An aspartate midway along an acidic helix of the bacterial large ribosomal subunit protein uL29 meets an arginine, a glutamine and a proline from the antibody Fv studied here. Every structure and outcome below reflects a computed view of the interface, and none comes from a laboratory measurement.

Target sequence: MNIVEIRALSDEDLLNSLEDQKEAVFNLRFQAATSQLEDMNAIRRTRRDIARIKLVVRERELAAQQGNQPSAPREKSKKGGKK

Starting Fv: VH: QVQLVQSGAEVKKPGASVKVSCKAFGYTFTSYIIHWVRQAPGQGLEWVGWIRPKTGRTRYAQKFQGRVTMTRDTSISTAYMELSRLRSDDTAVYYCARQNPFLHRALDSWGQGTMVTVSS VL: DIQMTQSPSSVSASVGDRVTIACQASQYIFSFLNWYQQRPGKAPQLLIYKGSTLESGVPSRFSGSGSGTDFTLTINSLQPEDFATYYCQQSKDYPFTFGGGTKLEIK

Backbone model:
């Protein structure tokens, strides 16, 4: 995902994407350790995606501290999760 | 090869519950979100919800909130969907599908489907 | 919820024809649009993701285009094995939502 698409994700989807990329790095590192990794740059690219996602998460956290946190119907904000 | 294998067809009466299983092969089960999608006979596809197997965290479509429970057993790489208080309009094929984070959250692998028939 | 409107609901075409299927989102979804092929009696299969990227093993006669709200699946030089129902699906927001489907019948 590019940065424009990452910025378009809801808070829930952004955090889900972060978890997905962390699992992806784990799997790529396992593939490298077992000599099954065909693309040696995949780990670097995935770590860059993690950094982009973390940047946007931090931007939203800072905005929330300044009282600019958006408040929207559940369908728009994707705050429906109950975990 | 990535493969999702689902449990067999079920026939239920209204008011009963059904639990469908989805066993994963050929990939690290805990690393990918599993979705459940249903299709009534002759109809389109309807999203039911997802589970993250590593944590057990779930999200359900509002239509199913309070009637659906998604679980997993990571020791056997199996996801489950349980639907309670069944109605005749719950008759459908229920699919599990894997979300691929590299493909813009597309569902890149699907189980064969489980027919659930609810009849009085 | 993001509604996905798919048209036409069915189409009949001959082998070798070009078929175009339209999909419209009720909200801006960037390129979070996927296409699935479902052959009779089988599970859906991913055909196109990210609006225009072909899944591995998908023939080049399939193409996807569009972004934002208006998307198109095109099949060039229709083959007999393309008899199926096609669904668009947005993956921008939960709930994930699907178009109503387009049943393609080969004459």
């Amino acid at each position: 995902m590019n940065i424009v698409e990452i910025r378009a994700l809801s808070d829930e989807d952004l955090l889900n994407s972060l978890e997905d990329q962390k699992e992806a790095v784990f799997n790529l590192r396992f593939q490298a350790a077992t000599s099954q990794l065909e693309d040696m740059n995949a780990i670097r690219r995935t770590r860059r995606d993690i950094a982009r996602i973390k940047l946007v998460v931090r931007e939203r956290e800072l905005a929330a501290q300044q009282g600019n946190q958006p408040s929207a119907p559940r369908e728009k904000s994707k705050k429906g999760g109950k975990k | 090869q990535v493969q999702l294998v689902q449990s067999g067809a079920e026939v239920k009466k209204p008011g009963a519950s059904v639990k469908v299983s989805c066993k994963a092969f050929g990939y690290t089960f805990t690393s990918y979100i599993i979705h459940w999608v249903r299709q009534a006979p002759g109809q389109g596809l309807e999203w039911v919800g997802w589970i993250r197997p590593k944590t057990g965290r779930t999200r359900y479509a509002q239509k199913f909130q309070g009637r659906v429970t998604m679980t997993r057993d990571t020791s056997i790489s199996t996801a489950y969907m349980e639907l309670s208080r069944l109605r005749s309009d719950d008759t459908a094929v229920y699919y599990c599908a894997r979300q691929n984070p590299f493909l813009h959250r597309a569902l890149d692998s699907w189980g064969q489907g489980t027919m659930v028939t609810v009849s009085s | 919820d993001i509604q996905m409107t798919q048209s036409p609901s069915s189409v009949s075409a001959s082998v070798g024809d070009r078929v175009t299927i339209a999909c419209q989102a009720s909200q801006y979804i960037f390129s979070f649009l996927n296409w699935y092929q479902q052959r009779p009696g089988k599970a859906p299969q991913l055909l196109i993701y990210k609006g225009s990227t072909l899944e591995s093993g998908v023939p080049s006669r399939f193409s996807g285009s569009g972004s934002g709200t208006d998307f198109t699946l095109t099949i060039n030089s229709l083959q007999p094995e393309d008899f199926a129902t096609y669904y668009c699906q947005q993956s921008k927001d939960y709930p994930f939502t699907f178009g109503g489907g387009t049943k393609l019948e080969i004459k």

Numbering runs sequentially along each chain. The aspartate is target D20. The heavy chain covers its helix from target E12 to N27, while the light chain lies mostly over the target's N-terminal residues. Each round mutates the best design so far, called the template.

Round 1 changes light-chain Y to T at position 94. This variant is predicted to bind more tightly than the starting design. Tyrosine rests against target D13, whereas threonine hydrogen-bonds to it, with the backbone also taking part. A short polar residue seems to suit this carboxylate better than a ring. The variant becomes the template.

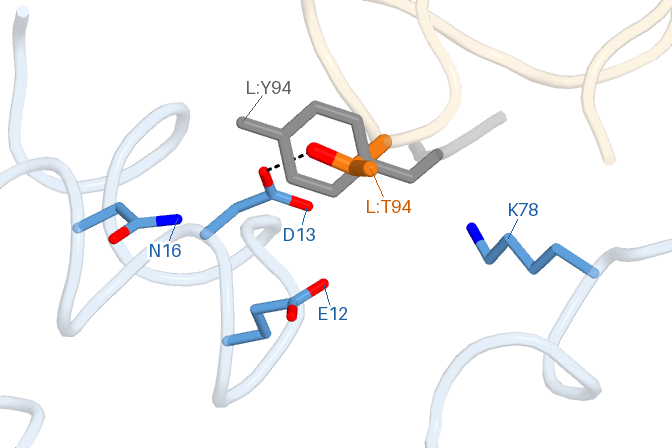
Light-chain Y to T at position 94, with the old side chain gray, the new one orange and target E12, D13, N16 and K78 blue. The close-ups each come from a single predicted structure, whose polar contacts are dashed; the description keeps to bonds found in a majority of the models.

Round 2 changes light-chain K to D at position 92. The mutation greatly weakens the predicted interaction. Lysine lies against target A8 and hydrogen-bonds to its backbone; with aspartate, no reliable complex emerges. Aspartate cannot donate that bond, and its charge probably disagrees with the acidic surface. The template keeps lysine.

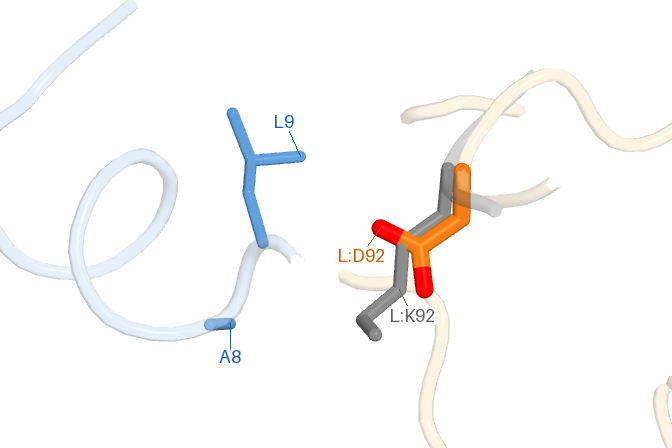
Light-chain K to D at position 92, overlaid on the template's pose beside target A8 and L9.

Round 3 changes heavy-chain R to S at position 59. Engagement with the target is expected to remain steady. Packing and a salt bridge with target E12 give way to a hydrogen bond, which suggests that this charge pair is dispensable. The template is unchanged.

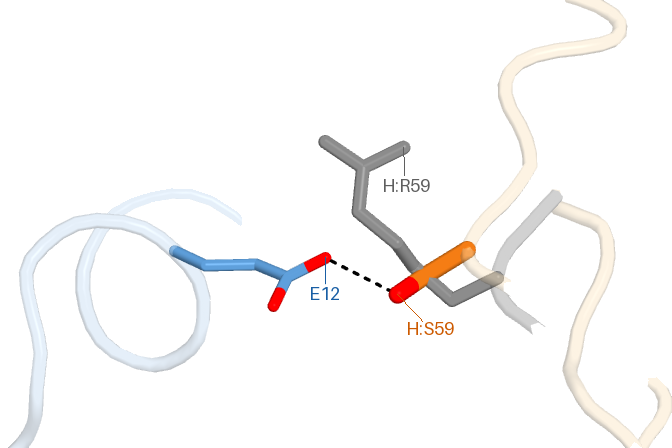
Heavy-chain R to S at position 59, beside target E12.

Round 4 combines heavy-chain R to W at position 52 and R to G at 57 with light-chain Q to Y at 27 and F to L at 96. The variant is modelled as a far worse binder and is dropped. It has no dependable pose. In the template, heavy-chain R52 hydrogen-bonds to target N16, leans on E19 and pairs with D20, while the other mutated residues make little or no contact. Losing R52 is a plausible cause, though it is not tested alone.

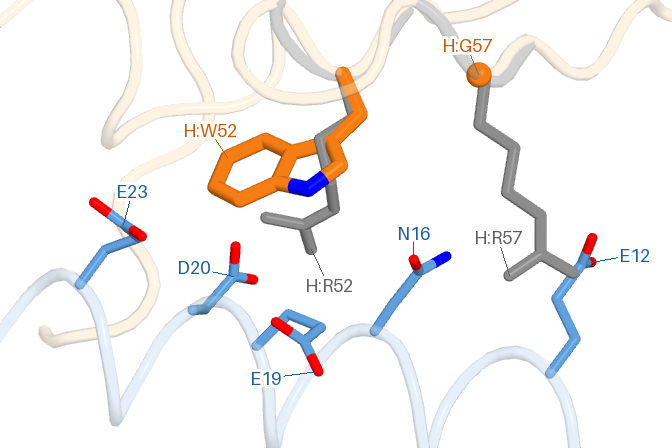
Heavy-chain R to W at position 52 and R to G at 57, overlaid on the template's pose near target E12, N16, E19, D20 and E23.

Round 5 combines heavy-chain R to K at position 52 and P to N at 101 with light-chain F to M at 32 and T to N at 94. The predicted grip is far looser, so the template stands. The original residues touch target M1, E5, D13 and the patch around D20; their replacements cannot be placed with confidence. Keeping a positive charge at heavy-chain 52 is evidently not enough in this combination.

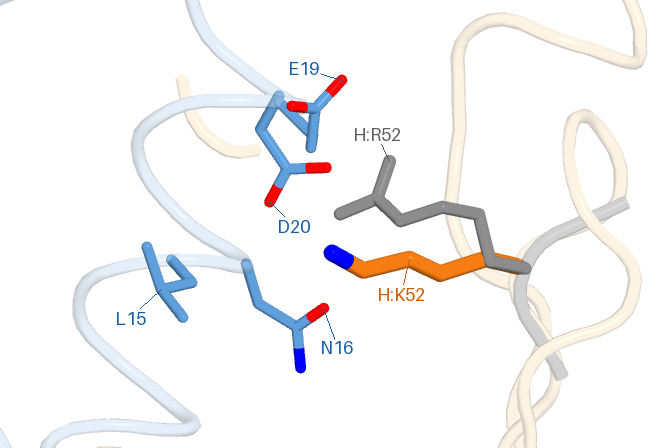
Heavy-chain R to K at position 52, overlaid on the template's pose near target L15, N16, E19 and D20.

Round 6 changes heavy-chain P to E at position 101. This variant is predicted to bind less tightly than the template. Packing against target D20 is exchanged for a backbone hydrogen bond to Q21, the Fv shifts, and heavy-chain F102 leaves target A24. New contacts elsewhere do not compensate. Proline may hold the loop in shape, and glutamate may also repel D20. Proline stays.

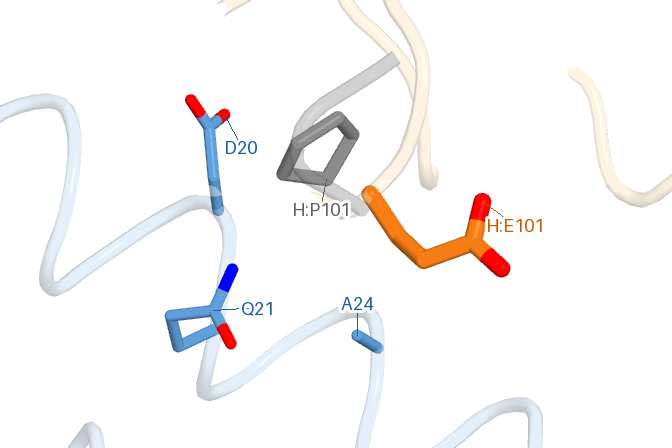
Heavy-chain P to E at position 101, beside target D20, Q21 and A24.

Round 7 changes light-chain Q to D at position 27. The mutation leaves the computed interaction essentially alone and is not adopted. Neither residue makes lasting contact with the target, which probably explains why an added acid is tolerated here.

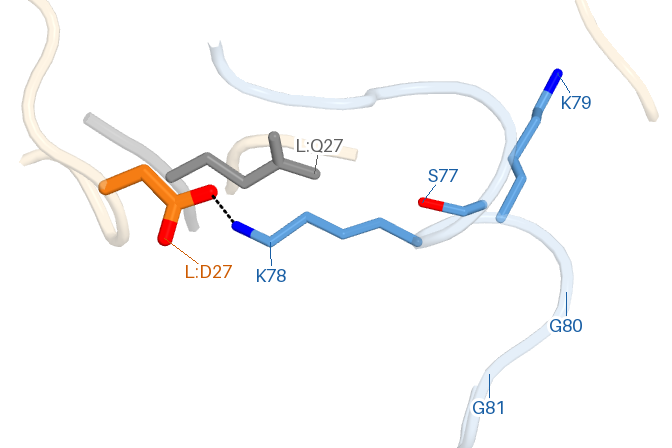
Light-chain Q to D at position 27, with target S77 through G81.

Round 8 combines heavy-chain T to S at position 30, S to Y at 31 and W to Y at 50 with light-chain F to T at 32. Engagement is expected to fade sharply, and the template stands. No trustworthy pose remains. Tyrosine may crowd target E23 and N27, where heavy-chain S31 forms hydrogen bonds, and the smaller replacements may cover target N16, M1 and E5 poorly. These effects cannot be separated.

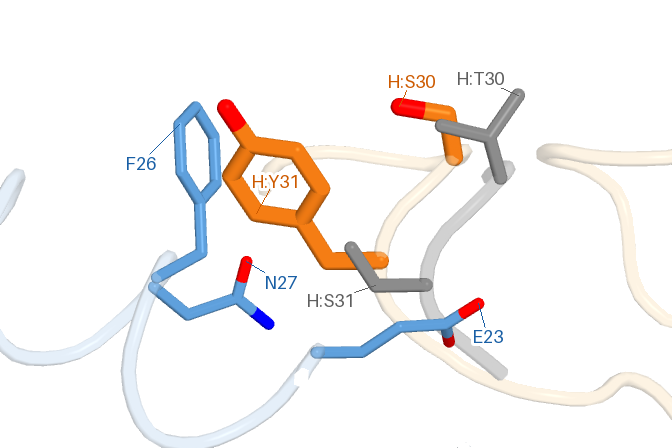
Heavy-chain S to Y at position 31 and T to S at 30, overlaid on the template's pose near target E23, F26 and N27.

Round 9 combines heavy-chain I to T at position 33, Q to R at 99 and P to S at 101 with light-chain F to L at 30. The variant is a far worse binder in the prediction and is discarded. The original heavy-chain residues all border target D20, and the phenylalanine covers target V4, E5 and A8. Disruption around D20 is a reasonable guess, but the variant's placement is too uncertain to confirm it.

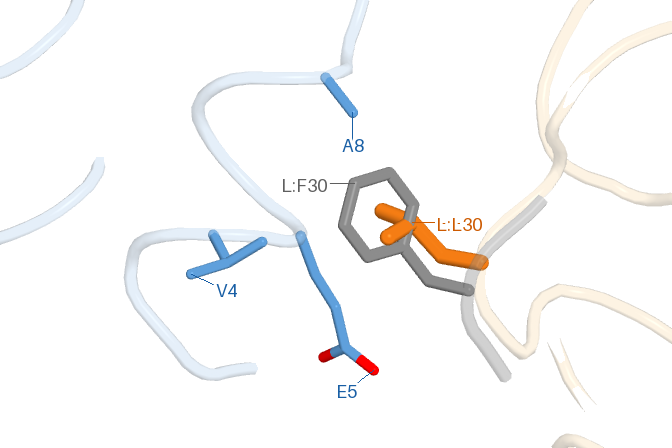
Light-chain F to L at position 30, overlaid on the template's pose near target V4, E5 and A8.

Round 10 changes heavy-chain T to I at position 28, K to R at 54, F to L at 102 and H to N at 104. The modelled grip is tighter than before. Isoleucine trades a hydrogen bond to target N27 for packing across F26, N27 and F30. Arginine keeps the salt bridge to target E23, leucine still covers A24 and L28, and asparagine gives up histidine's contacts with M1 and E5. Heavy-chain R52 also gains a salt bridge to target E23. Burying the aromatic patch may help, but the credit belongs to the set, which enters the template.

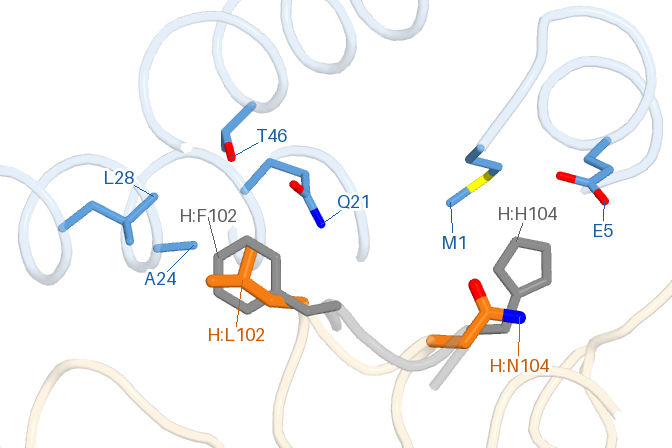
Heavy-chain F to L at position 102 and H to N at 104, with target M1, E5, Q21, A24, L28 and T46.

Round 11 changes heavy-chain I to T at position 28, I to V at 33, R to K at 54 and L to F at 102. This variant is predicted to bind less tightly and is set aside. Threonine loses target F26 and F30, and heavy-chain R52 loses target E23, while positions 54 and 102 keep their partners. This fits a role for the aromatic patch, although the valine, which only grazes target D20, could also contribute.

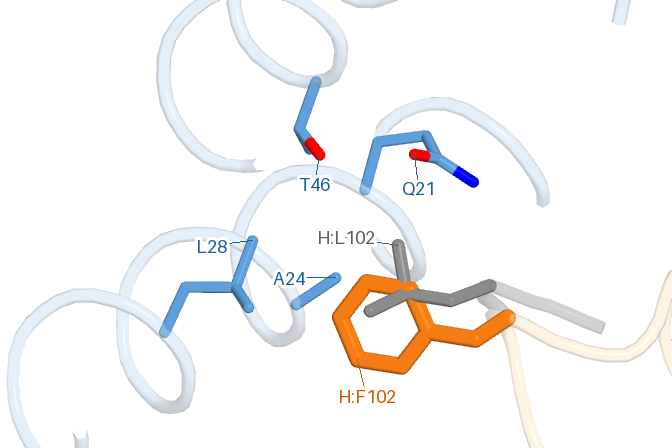
Heavy-chain L to F at position 102, with target Q21, A24, L28 and T46.

Round 12 changes heavy-chain I to T at position 33 alone. The mutation greatly weakens the predicted interaction. Isoleucine merely brushes target N16 and D20, and threonine still brushes D20, so direct contacts do not explain the drop. Elsewhere, heavy-chain R52 loses packing against target E23, and light-chain T94 loses a hydrogen bond to target D13. Isoleucine may support the surrounding loops, and the template retains it.

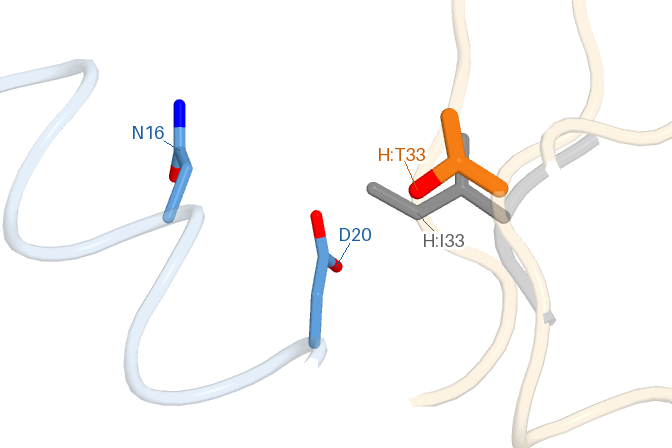
Heavy-chain I to T at position 33, beside target N16 and D20.

Round 13 changes heavy-chain R to I at position 59. Computed engagement holds about steady, and the template is unchanged. Isoleucine still lies against target E12, while heavy-chain R57 takes over the salt bridge. As with serine, the position appears not to need a charge.

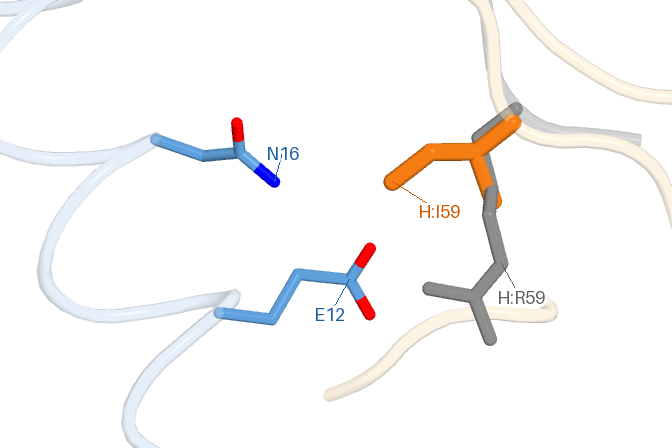
Heavy-chain R to I at position 59, beside target E12 and N16.

Round 14 changes light-chain F to V at position 30. The variant is modelled as a better binder and becomes the template. Phenylalanine spans target V4, E5 and A8, and valine reaches only E5. Yet heavy-chain S31 now packs against target E23, heavy-chain P101 meets A24, and heavy-chain N104 hydrogen-bonds to E5. A smaller side chain may let the rest of the Fv settle closer.

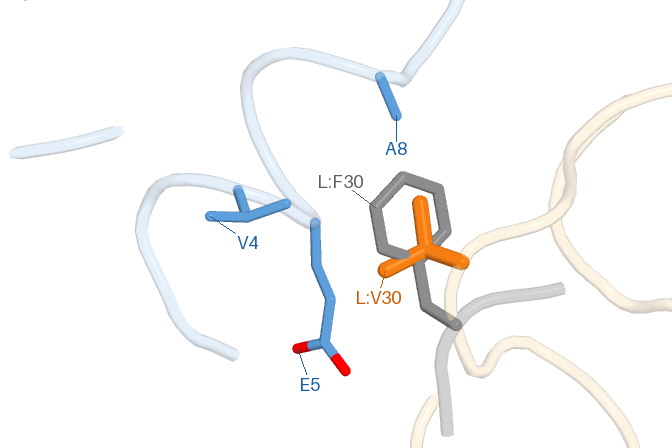
Light-chain F to V at position 30, beside target V4, E5 and A8.

Round 15 changes light-chain E to Q at position 55. The predicted grip is about the same, and the mutation is not kept. Neither residue touches the target consistently, so this charge is probably too remote to matter.

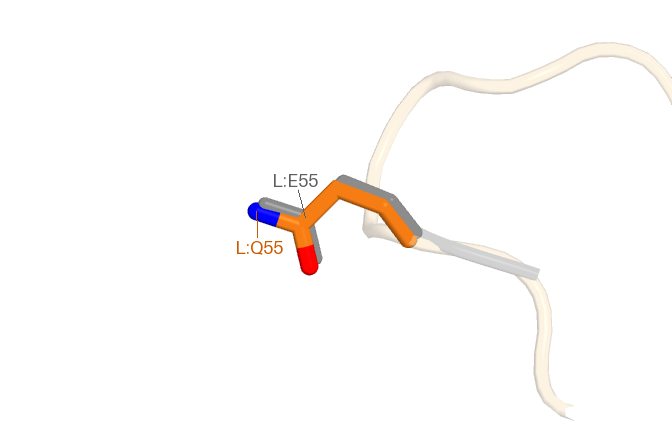
Light-chain E to Q at position 55, with no target residue near enough to draw.

Round 16 combines heavy-chain R to N at position 57 with light-chain V to N at 30, F to R at 32 and D to N at 93. This variant is predicted to bind far less tightly and is dropped. Light-chain N30 hydrogen-bonds to target E5, and N93 removes a like charge near target D13, but R32 only skims target M1 where phenylalanine covers M1, E5 and L9. The Fv shifts, and heavy-chain Q99 loses its bond to target D20. The lost ring may outweigh the polar gains, though no mutation is isolated.

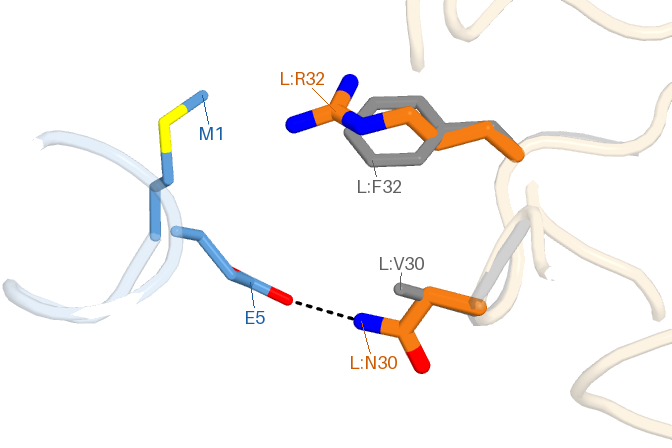
Light-chain F to R at position 32 and V to N at 30, with the template overlaid on the new pose near target M1 and E5.

The best design carries the mutations of rounds 1, 10 and 14. Its interface is modelled with confidence, and it is predicted to bind far better than the starting Fv.

Final Fv: VH: QVQLVQSGAEVKKPGASVKVSCKAFGYIFTSYIIHWVRQAPGQGLEWVGWIRPRTGRTRYAQKFQGRVTMTRDTSISTAYMELSRLRSDDTAVYYCARQNPLLNRALDSWGQGTMVTVSS VL: DIQMTQSPSSVSASVGDRVTIACQASQYIVSFLNWYQQRPGKAPQLLIYKGSTLESGVPSRFSGSGSGTDFTLTINSLQPEDFATYYCQQSKDTPFTFGGGTKLEIK

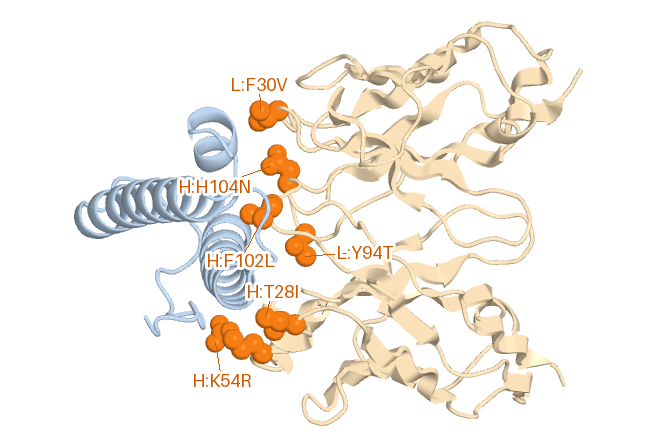
The whole final complex, with the target pale blue, the Fv pale orange and side chains that differ from the start as orange spheres.

The predictions favor positive charges and hydrogen-bond donors along this target's acidic helix: heavy-chain R52, R54 and Q99 around target E19, D20 and E23, and heavy-chain R105 with a small polar light-chain T94 at target D13. Light-chain K92 adds a long donor that reaches the backbone of target A8. On either side, they favor hydrophobic cover, with heavy-chain I28 on target F26 and F30, heavy-chain L102 on target A24 and L28, and light-chain F32 and a compact V30 near the target's N terminus. Single mutations support the choices at light-chain 30, 92 and 94; the others rest on contacts or grouped changes.

Heavy-chain I33 and P101 are worth preserving despite their modest contacts, while heavy-chain 59 and light-chain 27 and 55 tolerate the single changes tried. The predictions argue against acids at light-chain 92 or heavy-chain 101, threonine at heavy-chain 33, and combinations that replace heavy-chain R52 or light-chain F32.